# Editing a minibinder against a FixH family protein

The target is a FixH family protein from Cypionkella.

Target sequence: MNIKHPARSFVLAQALTLAATFGALAAPEDYTFKIIGSELHQGAGAAITVSPTDLRTNAPASDAVIFTTRLDMAPEGMEGMTTPVEAVASGIPGQYQFKADLAMAGDWRFQIAAKVQGEAETVQGELILGVKP

Starting binder: MSLEELVKKFSEEELKKFFMEAFRKIWGDSEEYKKLKKEGDKEGLKKYMEENYESMNELMKLYRENRKKFQ

In silico complex, binder last:
């Protein structure tokens, strides 16, 4: 390969690439929320445990603050069917637990927003929870 | 009028509203459910929900079956 391009142009392009990568280390798509534990059943005070996981490292985010949650039956066409979500202590770093009354078996949508230490933007996710009788 | 006859008259939005209201009469909006939640009566709430599981699941099955006519 006989390329005679100026070295300054190549170096400048690499420097801009490096500056872009370390200046924007995380975006919402770098995380996923994983459901942890056994299957969910219809009932009062059901425990729902999630782990916000950094896809770049495959590590749980142990310094997250979940500040918005919504649990509804939109997957069943009933978005207005909501149930209150109460945060409770999990005792395990990187795992965040909630209690909710799951009145009906079926698919529920769990929408989550979190602040993760070291991330400039809100991390958002949506889980579809299969709730069994 | 049977439930089957009633749902034949519904638009999709009316079907959703009808079934949501039926679900809420057992859950959320029922005086017994609200009382048990307010009192923090965890055993009573568990029992109330267990007594209604089968009815709720049958109602959900009927909802799903009738919702298919709009898909």
């Amino acid at each position: 390969m006989n390329i005679k391009h100026p070295a300054r142009s190549f170096v400048l392009a690499q420097a801009l690439t490096l500056a872009a990568t370390f200046g924007a280390l995380a975006a919402p798509e770098d995380y996923t929320f994983k459901i942890i534990g056994s299957e969910l059943h219809q009932g009062a005070g059901a425990a729902i445990t999630v782990s916000p996981t950094d896809l770049r490292t495959n590590a749980p985010a142990s310094d997250a603050v979940i500040f918005t949650t919504r649990l509804d039956m939109a997957p069943e066409g009933m978005e207005g069917m909501t149930t209150p979500v109460e945060a409770v202590a999990s005792g395990i770093p990187g795992q965040y637990q909630f209690k909710a009354d799951l009145a009906m078996a079926g698919d529920w949508r769990f929408q989550i927003a979190a602040k993760v230490q070291g991330e400039a933007e809100t991390v958002q996710g949506e889980l579809i929870l299969g709730v069994k009788p | 009028m049977s439930l089957e006859e009633l749902v034949k008259k519904f638009s999709e939005e009316e079907l959703k509203k009808f079934f949501m209201e039926a679900f809420r009469k057992i859950w959320g909006d029922s005086e017994e459910y609200k009382k048990l939640k307010k009192e923090g009566d965890k055993e009573g709430l568990k029992k109330y929900m267990e007594e209604n599981y089968e009815s709720m699941n049958e109602l959900m099955k009927l909802y799903r079956e009738n919702r298919k006519k709009f898909q």

All structures and binding effects described here were predicted by computation, and none was measured in a lab.

## Helix 4 beside the target's Glu76

The first round changed binder Arg67 to Ser, near the end of helix 4. Predicted affinity stood below that of the starting design, which remained the current lead. Arg67 had hydrogen-bonded to the backbone of target Glu76, whereas serine made no lasting contact, presumably for lack of reach. Binder Lys16 and Leu45 also came away from the target.

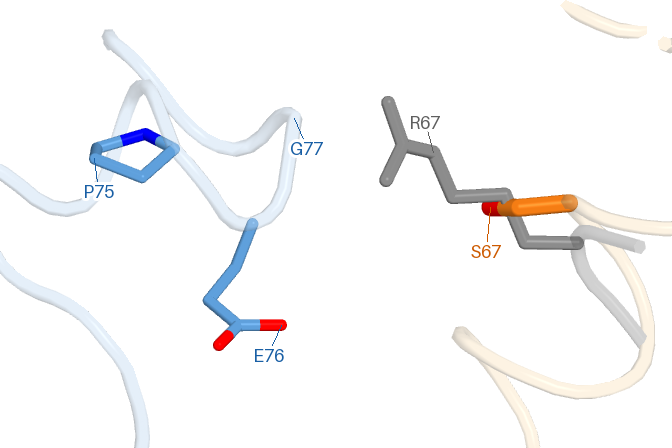
Arg67 to Ser beside target Pro75, Glu76 and Gly77, with the old side chain gray, the new one orange and target residues blue. Throughout, dashed lines are the polar contacts of just the one model drawn; the text follows the consensus of the predictions, so the two can differ.

Round two combined Lys46 to Gly, Asn57 to His and Arg67 to Trp, all in helix 4. The variant showed far poorer predicted binding and was dropped. It could not be placed reliably on the target. Lys46 had only grazed target Ala44, but Asn57 had hydrogen-bonded to target Gln42 and Arg67 to the Glu76 backbone. Disturbing either bond could have hurt, as could putting flexible glycine in a helix.

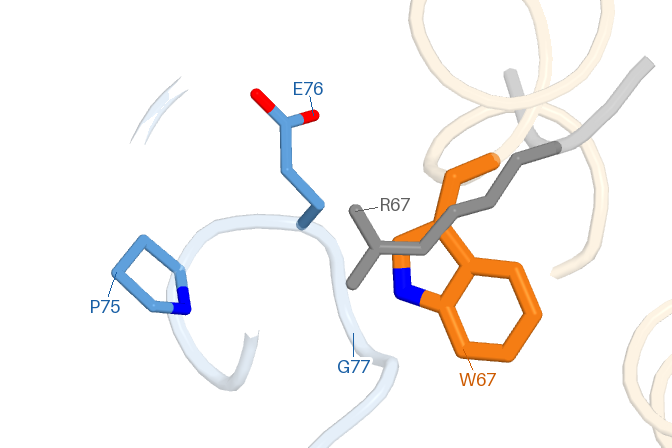
Arg67 to Trp near target Pro75, Glu76 and Gly77, with the variant overlaid on the earlier pose.

## The target's methionine patch

Round three assessed Met20 to Trp with Phe23 to Ala in helix 2; the binder was predicted to underperform the current lead badly. No trustworthy complex emerged. Met20 had rested against target Met78, Gly80 and Met81, and Phe23 against Met78, Met81 and Met104. Adding bulk at one site while hollowing out its neighbor plausibly spoiled this hydrophobic fit, though neither edit was tried alone.

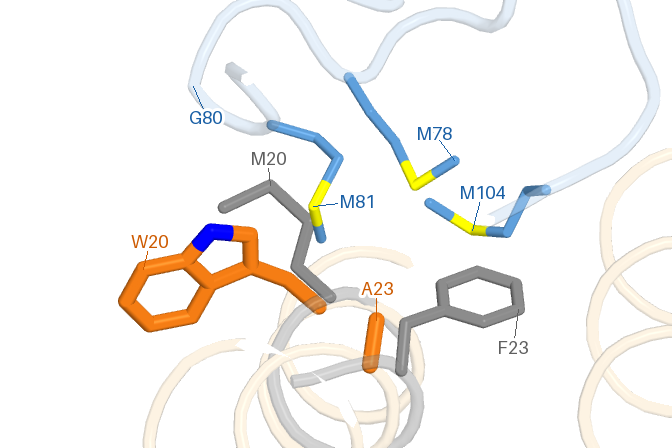
Met20 to Trp and Phe23 to Ala, overlaid on the earlier pose beside target Met78, Gly80, Met81 and Met104.

For the next variant, Met60 to Tyr in helix 4, predicted affinity declined. Methionine had touched target Met78; tyrosine kept that, reached Met73 and Met104, and hydrogen-bonded to Glu76. However, binder Arg24 lost its hold on target Gly80 and Met81, and binder Tyr63 lost its bond to the Glu76 backbone. The ring may have gained local contacts by displacing its neighbors. Met60 stayed.

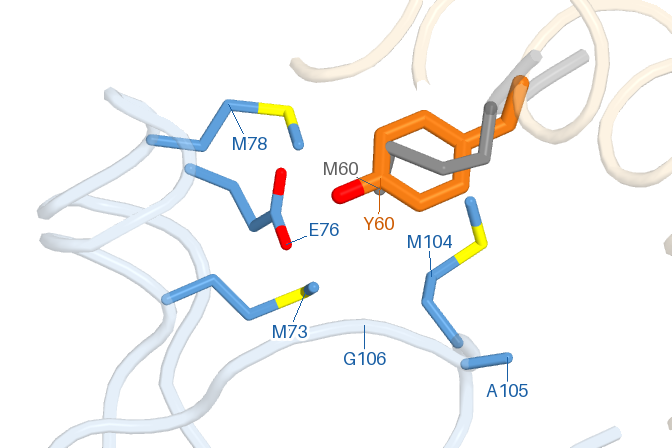
Met60 to Tyr among target Met73, Glu76, Met78 and Met104.

## Around the target's Gln42 and Ala103

Round five changed Met49 to Leu in helix 4. Modelled affinity stood above that of the current lead, so this edit was carried forward. Methionine had lain across target Gly43, Ala44, Asp101 and Ala103, while leucine touched only Ala44. The contacts did not explain the gain. One possibility is that leucine, also nonpolar but less flexible, gave up less freedom on binding.

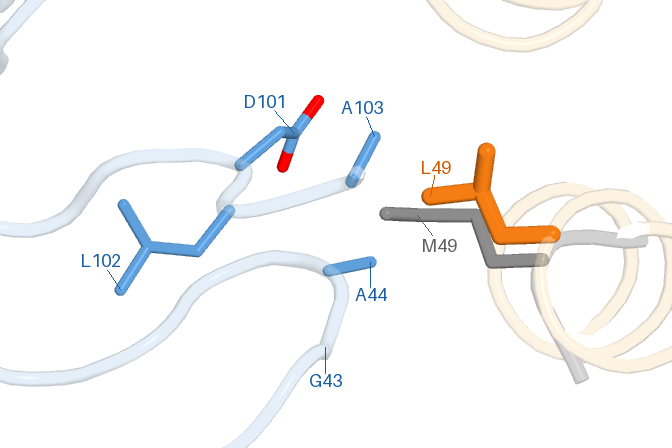
Met49 to Leu near target Gly43, Ala44, Asp101 and Ala103.

The Asn57 to Asp variant, further along helix 4, showed much poorer predicted binding and was discarded. Asparagine had hydrogen-bonded to target Gln42, and with aspartate the docking became uncertain. The two are nearly the same shape, but aspartate is negatively charged and cannot donate a side-chain hydrogen bond. That suggested the site needed a neutral amide.

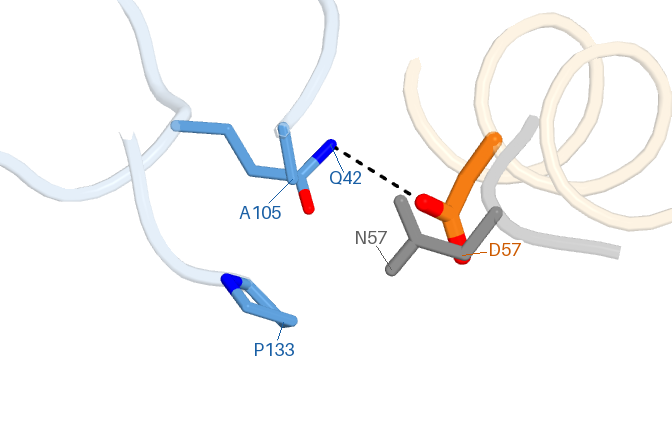
Asn57 to Asp near target Gln42, Ala105 and Pro133.

Round seven assessed Phe23 to Met, Met56 to Ser and Tyr63 to Val; the binder fell far short of the current lead in predicted binding. Its position on the target was unresolved. Phe23 had covered target Met78 and Met104, Met56 had met Ala103, and Tyr63 had leaned on Met78 while bonding to the Glu76 backbone. Together the edits removed considerable nonpolar surface and a hydroxyl, so no single cause stood out.

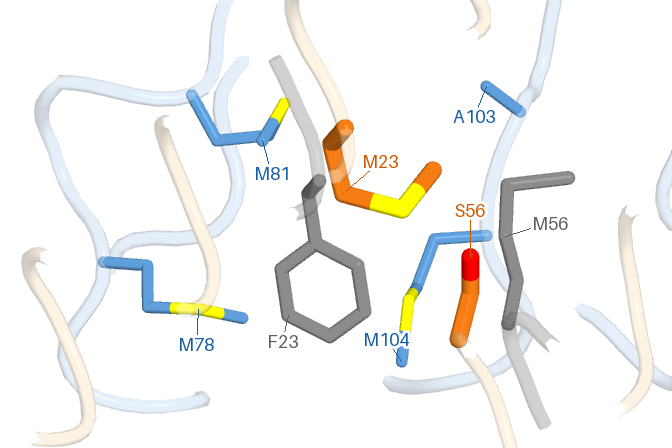
Phe23 to Met and Met56 to Ser beside target Met78, Met81, Ala103 and Met104.

For the Leu49 to Lys variant in round eight, computed affinity declined steeply, and leucine was kept. Leucine had sat against target Ala44, while the lysine version found no dependable binding position. Alanine's methyl group offers a charge nothing to pair with, so the likely cost was stripping water from lysine without compensation.

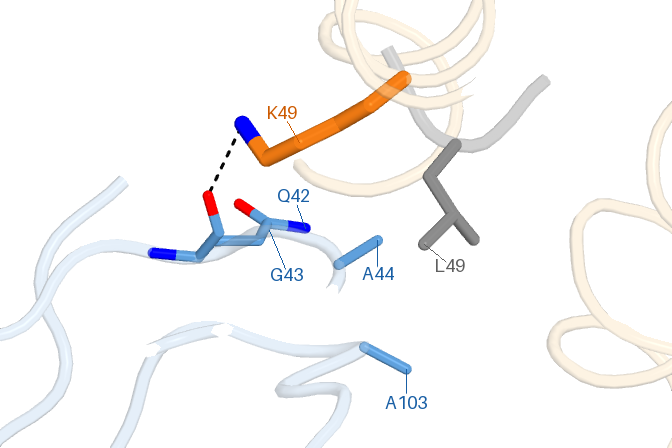
Leu49 to Lys near target Gln42, Gly43, Ala44 and Ala103.

After Met56 to Phe in helix 4, predicted affinity stood far below that of the current lead. Met56 had been nestled against target Ala103, and the phenylalanine version gave no convincing complex. Both residues are hydrophobic, so shape was the likelier problem: a broad, rigid ring may not fit where a slender chain did.

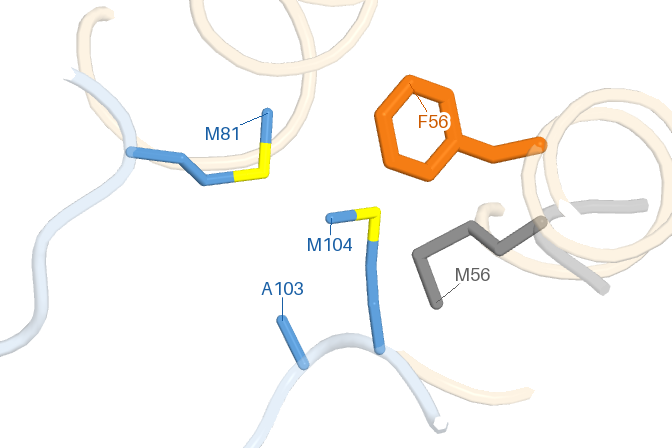
Met56 to Phe beside target Met81, Ala103 and Met104.

## Helices 2 and 4 around the target's Met81 and Met104

Round ten paired Phe23 to Leu with Met56 to Leu. The variant showed much better predicted binding and became the current lead. Leu23 kept phenylalanine's contacts with target Met78 and Met104 and added Met81, while Leu56 extended from Ala103 to Met104. Binder Lys16, Arg24 and Tyr53 gained hydrogen bonds to the target backbone at Gly77, Thr82 and Gln42, respectively. The compact leucines may have let the helices seat more snugly, but the credit belonged to the pair.

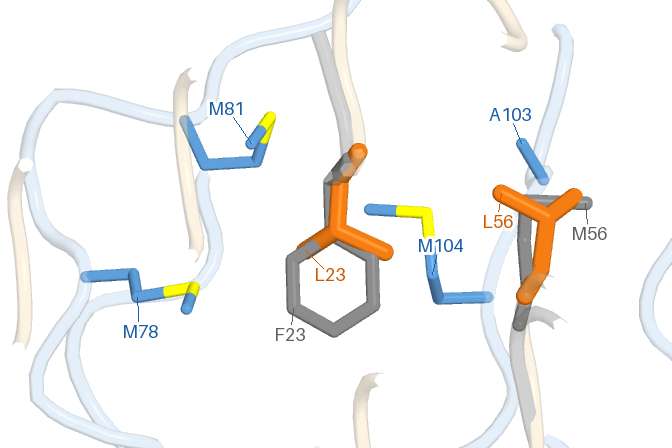
Phe23 to Leu and Met56 to Leu against target Met78, Met81, Ala103 and Met104.

Round eleven assessed Trp27 to Phe in helix 2 with Tyr53 to Ser in helix 4; the binder was predicted to underperform the current lead by a wide margin. No reliable arrangement was found. Trp27 had spanned target Met81, Thr83, Ala103 and Met104, and Tyr53 had lain against Gln42 while bonding to the Gln42 and Gly43 backbone. Both replacements were smaller, and either could have left a gap.

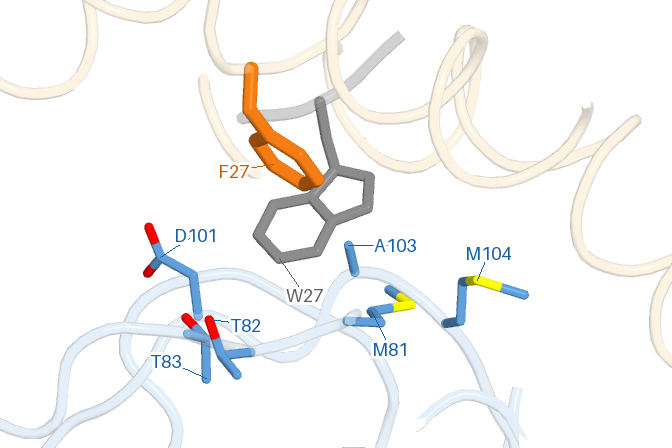
Trp27 to Phe near target Met81, Thr83, Ala103 and Met104.

For the variant combining Arg24 to Lys, Gly28 to Ile and Tyr53 to Lys, predicted affinity improved, and all three edits were carried forward. Lys24 stayed against target Met81 but lacked arginine's bond to the Thr82 backbone. Ile28 brushed target Thr82 and Pro84, where glycine had made no lasting contact. Lys53 gave up tyrosine's backbone bonds and lay along target Gln42 and Pro133, while binder Leu49 picked up Gly43 and Ala103. Better packing, or a steadier helix 2 without glycine, may have outweighed the lost hydrogen bonds.

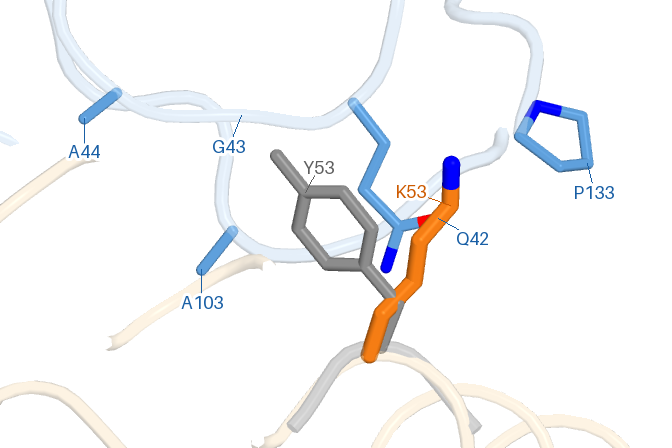
Tyr53 to Lys near target Gln42, Gly43 and Pro133.

## The side facing the target's Ala44 and Asp101

Round thirteen changed Phe10 to Leu in a binder loop, with Lys42 to Glu and Leu45 to Val in helix 4. Predicted affinity stood about level with that of the current lead, so the edits were not adopted. Binder positions 10 and 42 made no steady target contact before or after, and valine skimmed target Ala44 and Asp101 just as leucine had. Such peripheral sites probably had little influence.

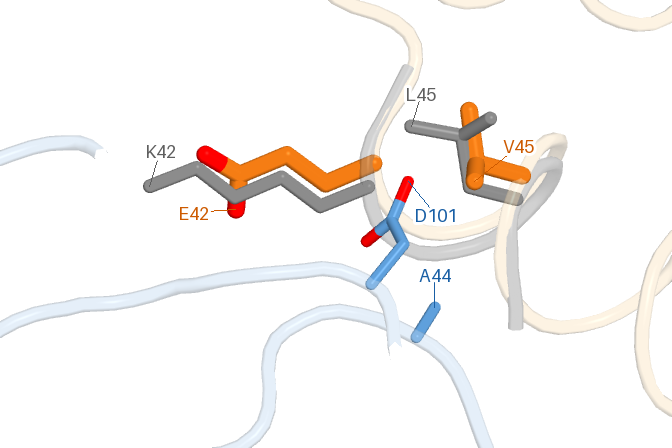
Leu45 to Val and Lys42 to Glu, with target Ala44 and Asp101.

The variant with Lys24 to Arg and Leu49 to Glu showed far poorer modelled binding. Arg24 touched target Met81 as lysine had. Glu49 kept target Gly43 and hydrogen-bonded to the Ala44 backbone, but lost leucine's packing against Ala44 and Ala103; binder Met20 also left target Met78. Since earlier leads had carried Arg24, glutamate was the likelier culprit, bringing a charge onto a mostly nonpolar spot near the acidic target Asp101.

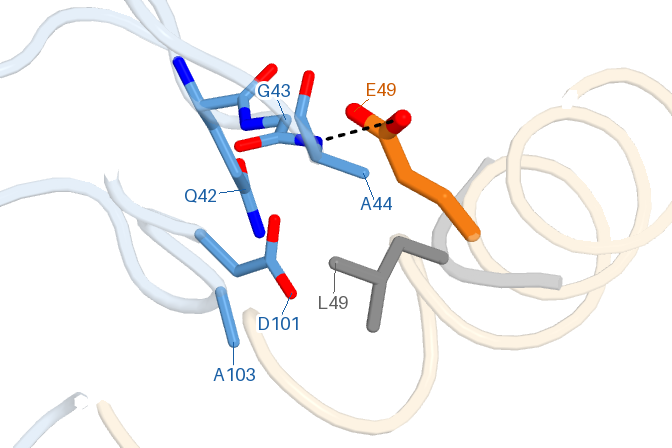
Leu49 to Glu among target Gly43, Ala44, Asp101 and Ala103.

Round fifteen assessed Trp27 to Ser with Tyr33 to Lys, the latter in helix 3; in the predictions, the binder trailed the current lead by a long way. Tryptophan had reached target Met81, Thr83, Ala103, Met104 and Trp108, whereas serine made only glancing contact with Met81, Ala103 and Met104. Tyr33's hydrogen bond to target Asp101 gave way to a faint touch from lysine, despite the opposite charges. Either loss could have mattered.

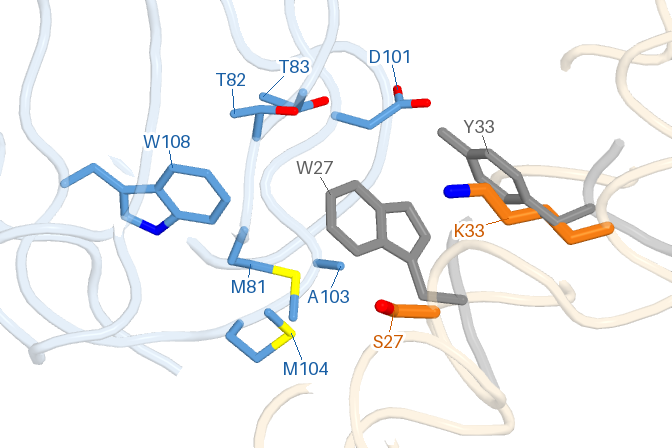
Trp27 to Ser and Tyr33 to Lys near target Met81, Asp101, Ala103, Met104 and Trp108.

For the variant with Phe19 to Leu, Leu49 to Arg and Arg64 to Asn, predicted affinity declined sharply. The binder docked differently. Arg49 lay against target Gly77, away from leucine's place on Gly43, Ala44 and Ala103. Arg64's salt bridge to target Glu76 and bond to the Ala105 backbone were replaced by an Asn64 bond to the Gly80 backbone, and Leu19 lost phenylalanine's light touch on target Met78. A charge at 49 and a missing salt bridge could each have unsettled the original arrangement.

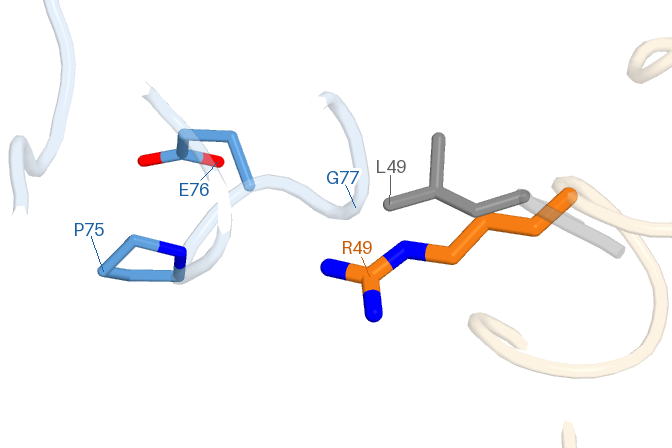
Leu49 to Arg near target Pro75, Glu76 and Gly77, with the old binder overlaid on the new pose.

## What this target wants from a binder

The best design came from round twelve and was predicted to bind far better than the start. It carried Phe23 to Leu, Arg24 to Lys, Gly28 to Ile, Met49 to Leu, Tyr53 to Lys and Met56 to Leu.

Final binder: MSLEELVKKFSEEELKKFFMEALKKIWIDSEEYKKLKKEGDKEGLKKYLEENKESLNELMKLYRENRKKFQ

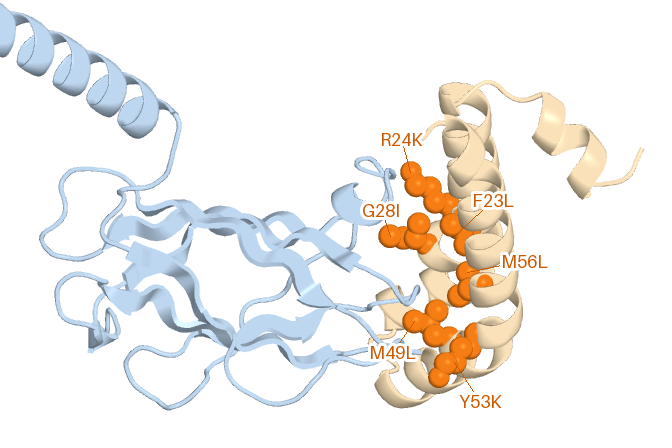
The final complex, with the target pale blue, the binder pale orange and side chains that differ from the start as orange spheres.

The predictions favored a closely fitted hydrophobic center over target Met78, Met81, Ala103 and Met104. On the binder, that meant leucines at 23 and 56, flexible methionines at 20 and 60, and a broad tryptophan at 27, although 20, 23 and 27 were only ever edited alongside other positions. Leucine suited binder position 49, facing the target's small Gly43 and Ala44.

Around that center, the favored designs kept polar partners: binder Asn57 for target Gln42, Tyr33 and Lys37 for target Asp101, and Tyr63, Arg64 and Arg67 for target Glu76. Single edits supported the neutral amide at 57 and the long side chain at 67; the others rested on combined edits or contacts alone.

The predictions argued against a charge of either sign at binder position 49, aspartate at 57, aromatic rings at 56 or 60, and trimming large contact residues down to serine or alanine. Fit appeared to matter more than extra contacts, since Tyr60 touched more of the target yet lowered predicted affinity, while Leu49 initially touched less and raised it.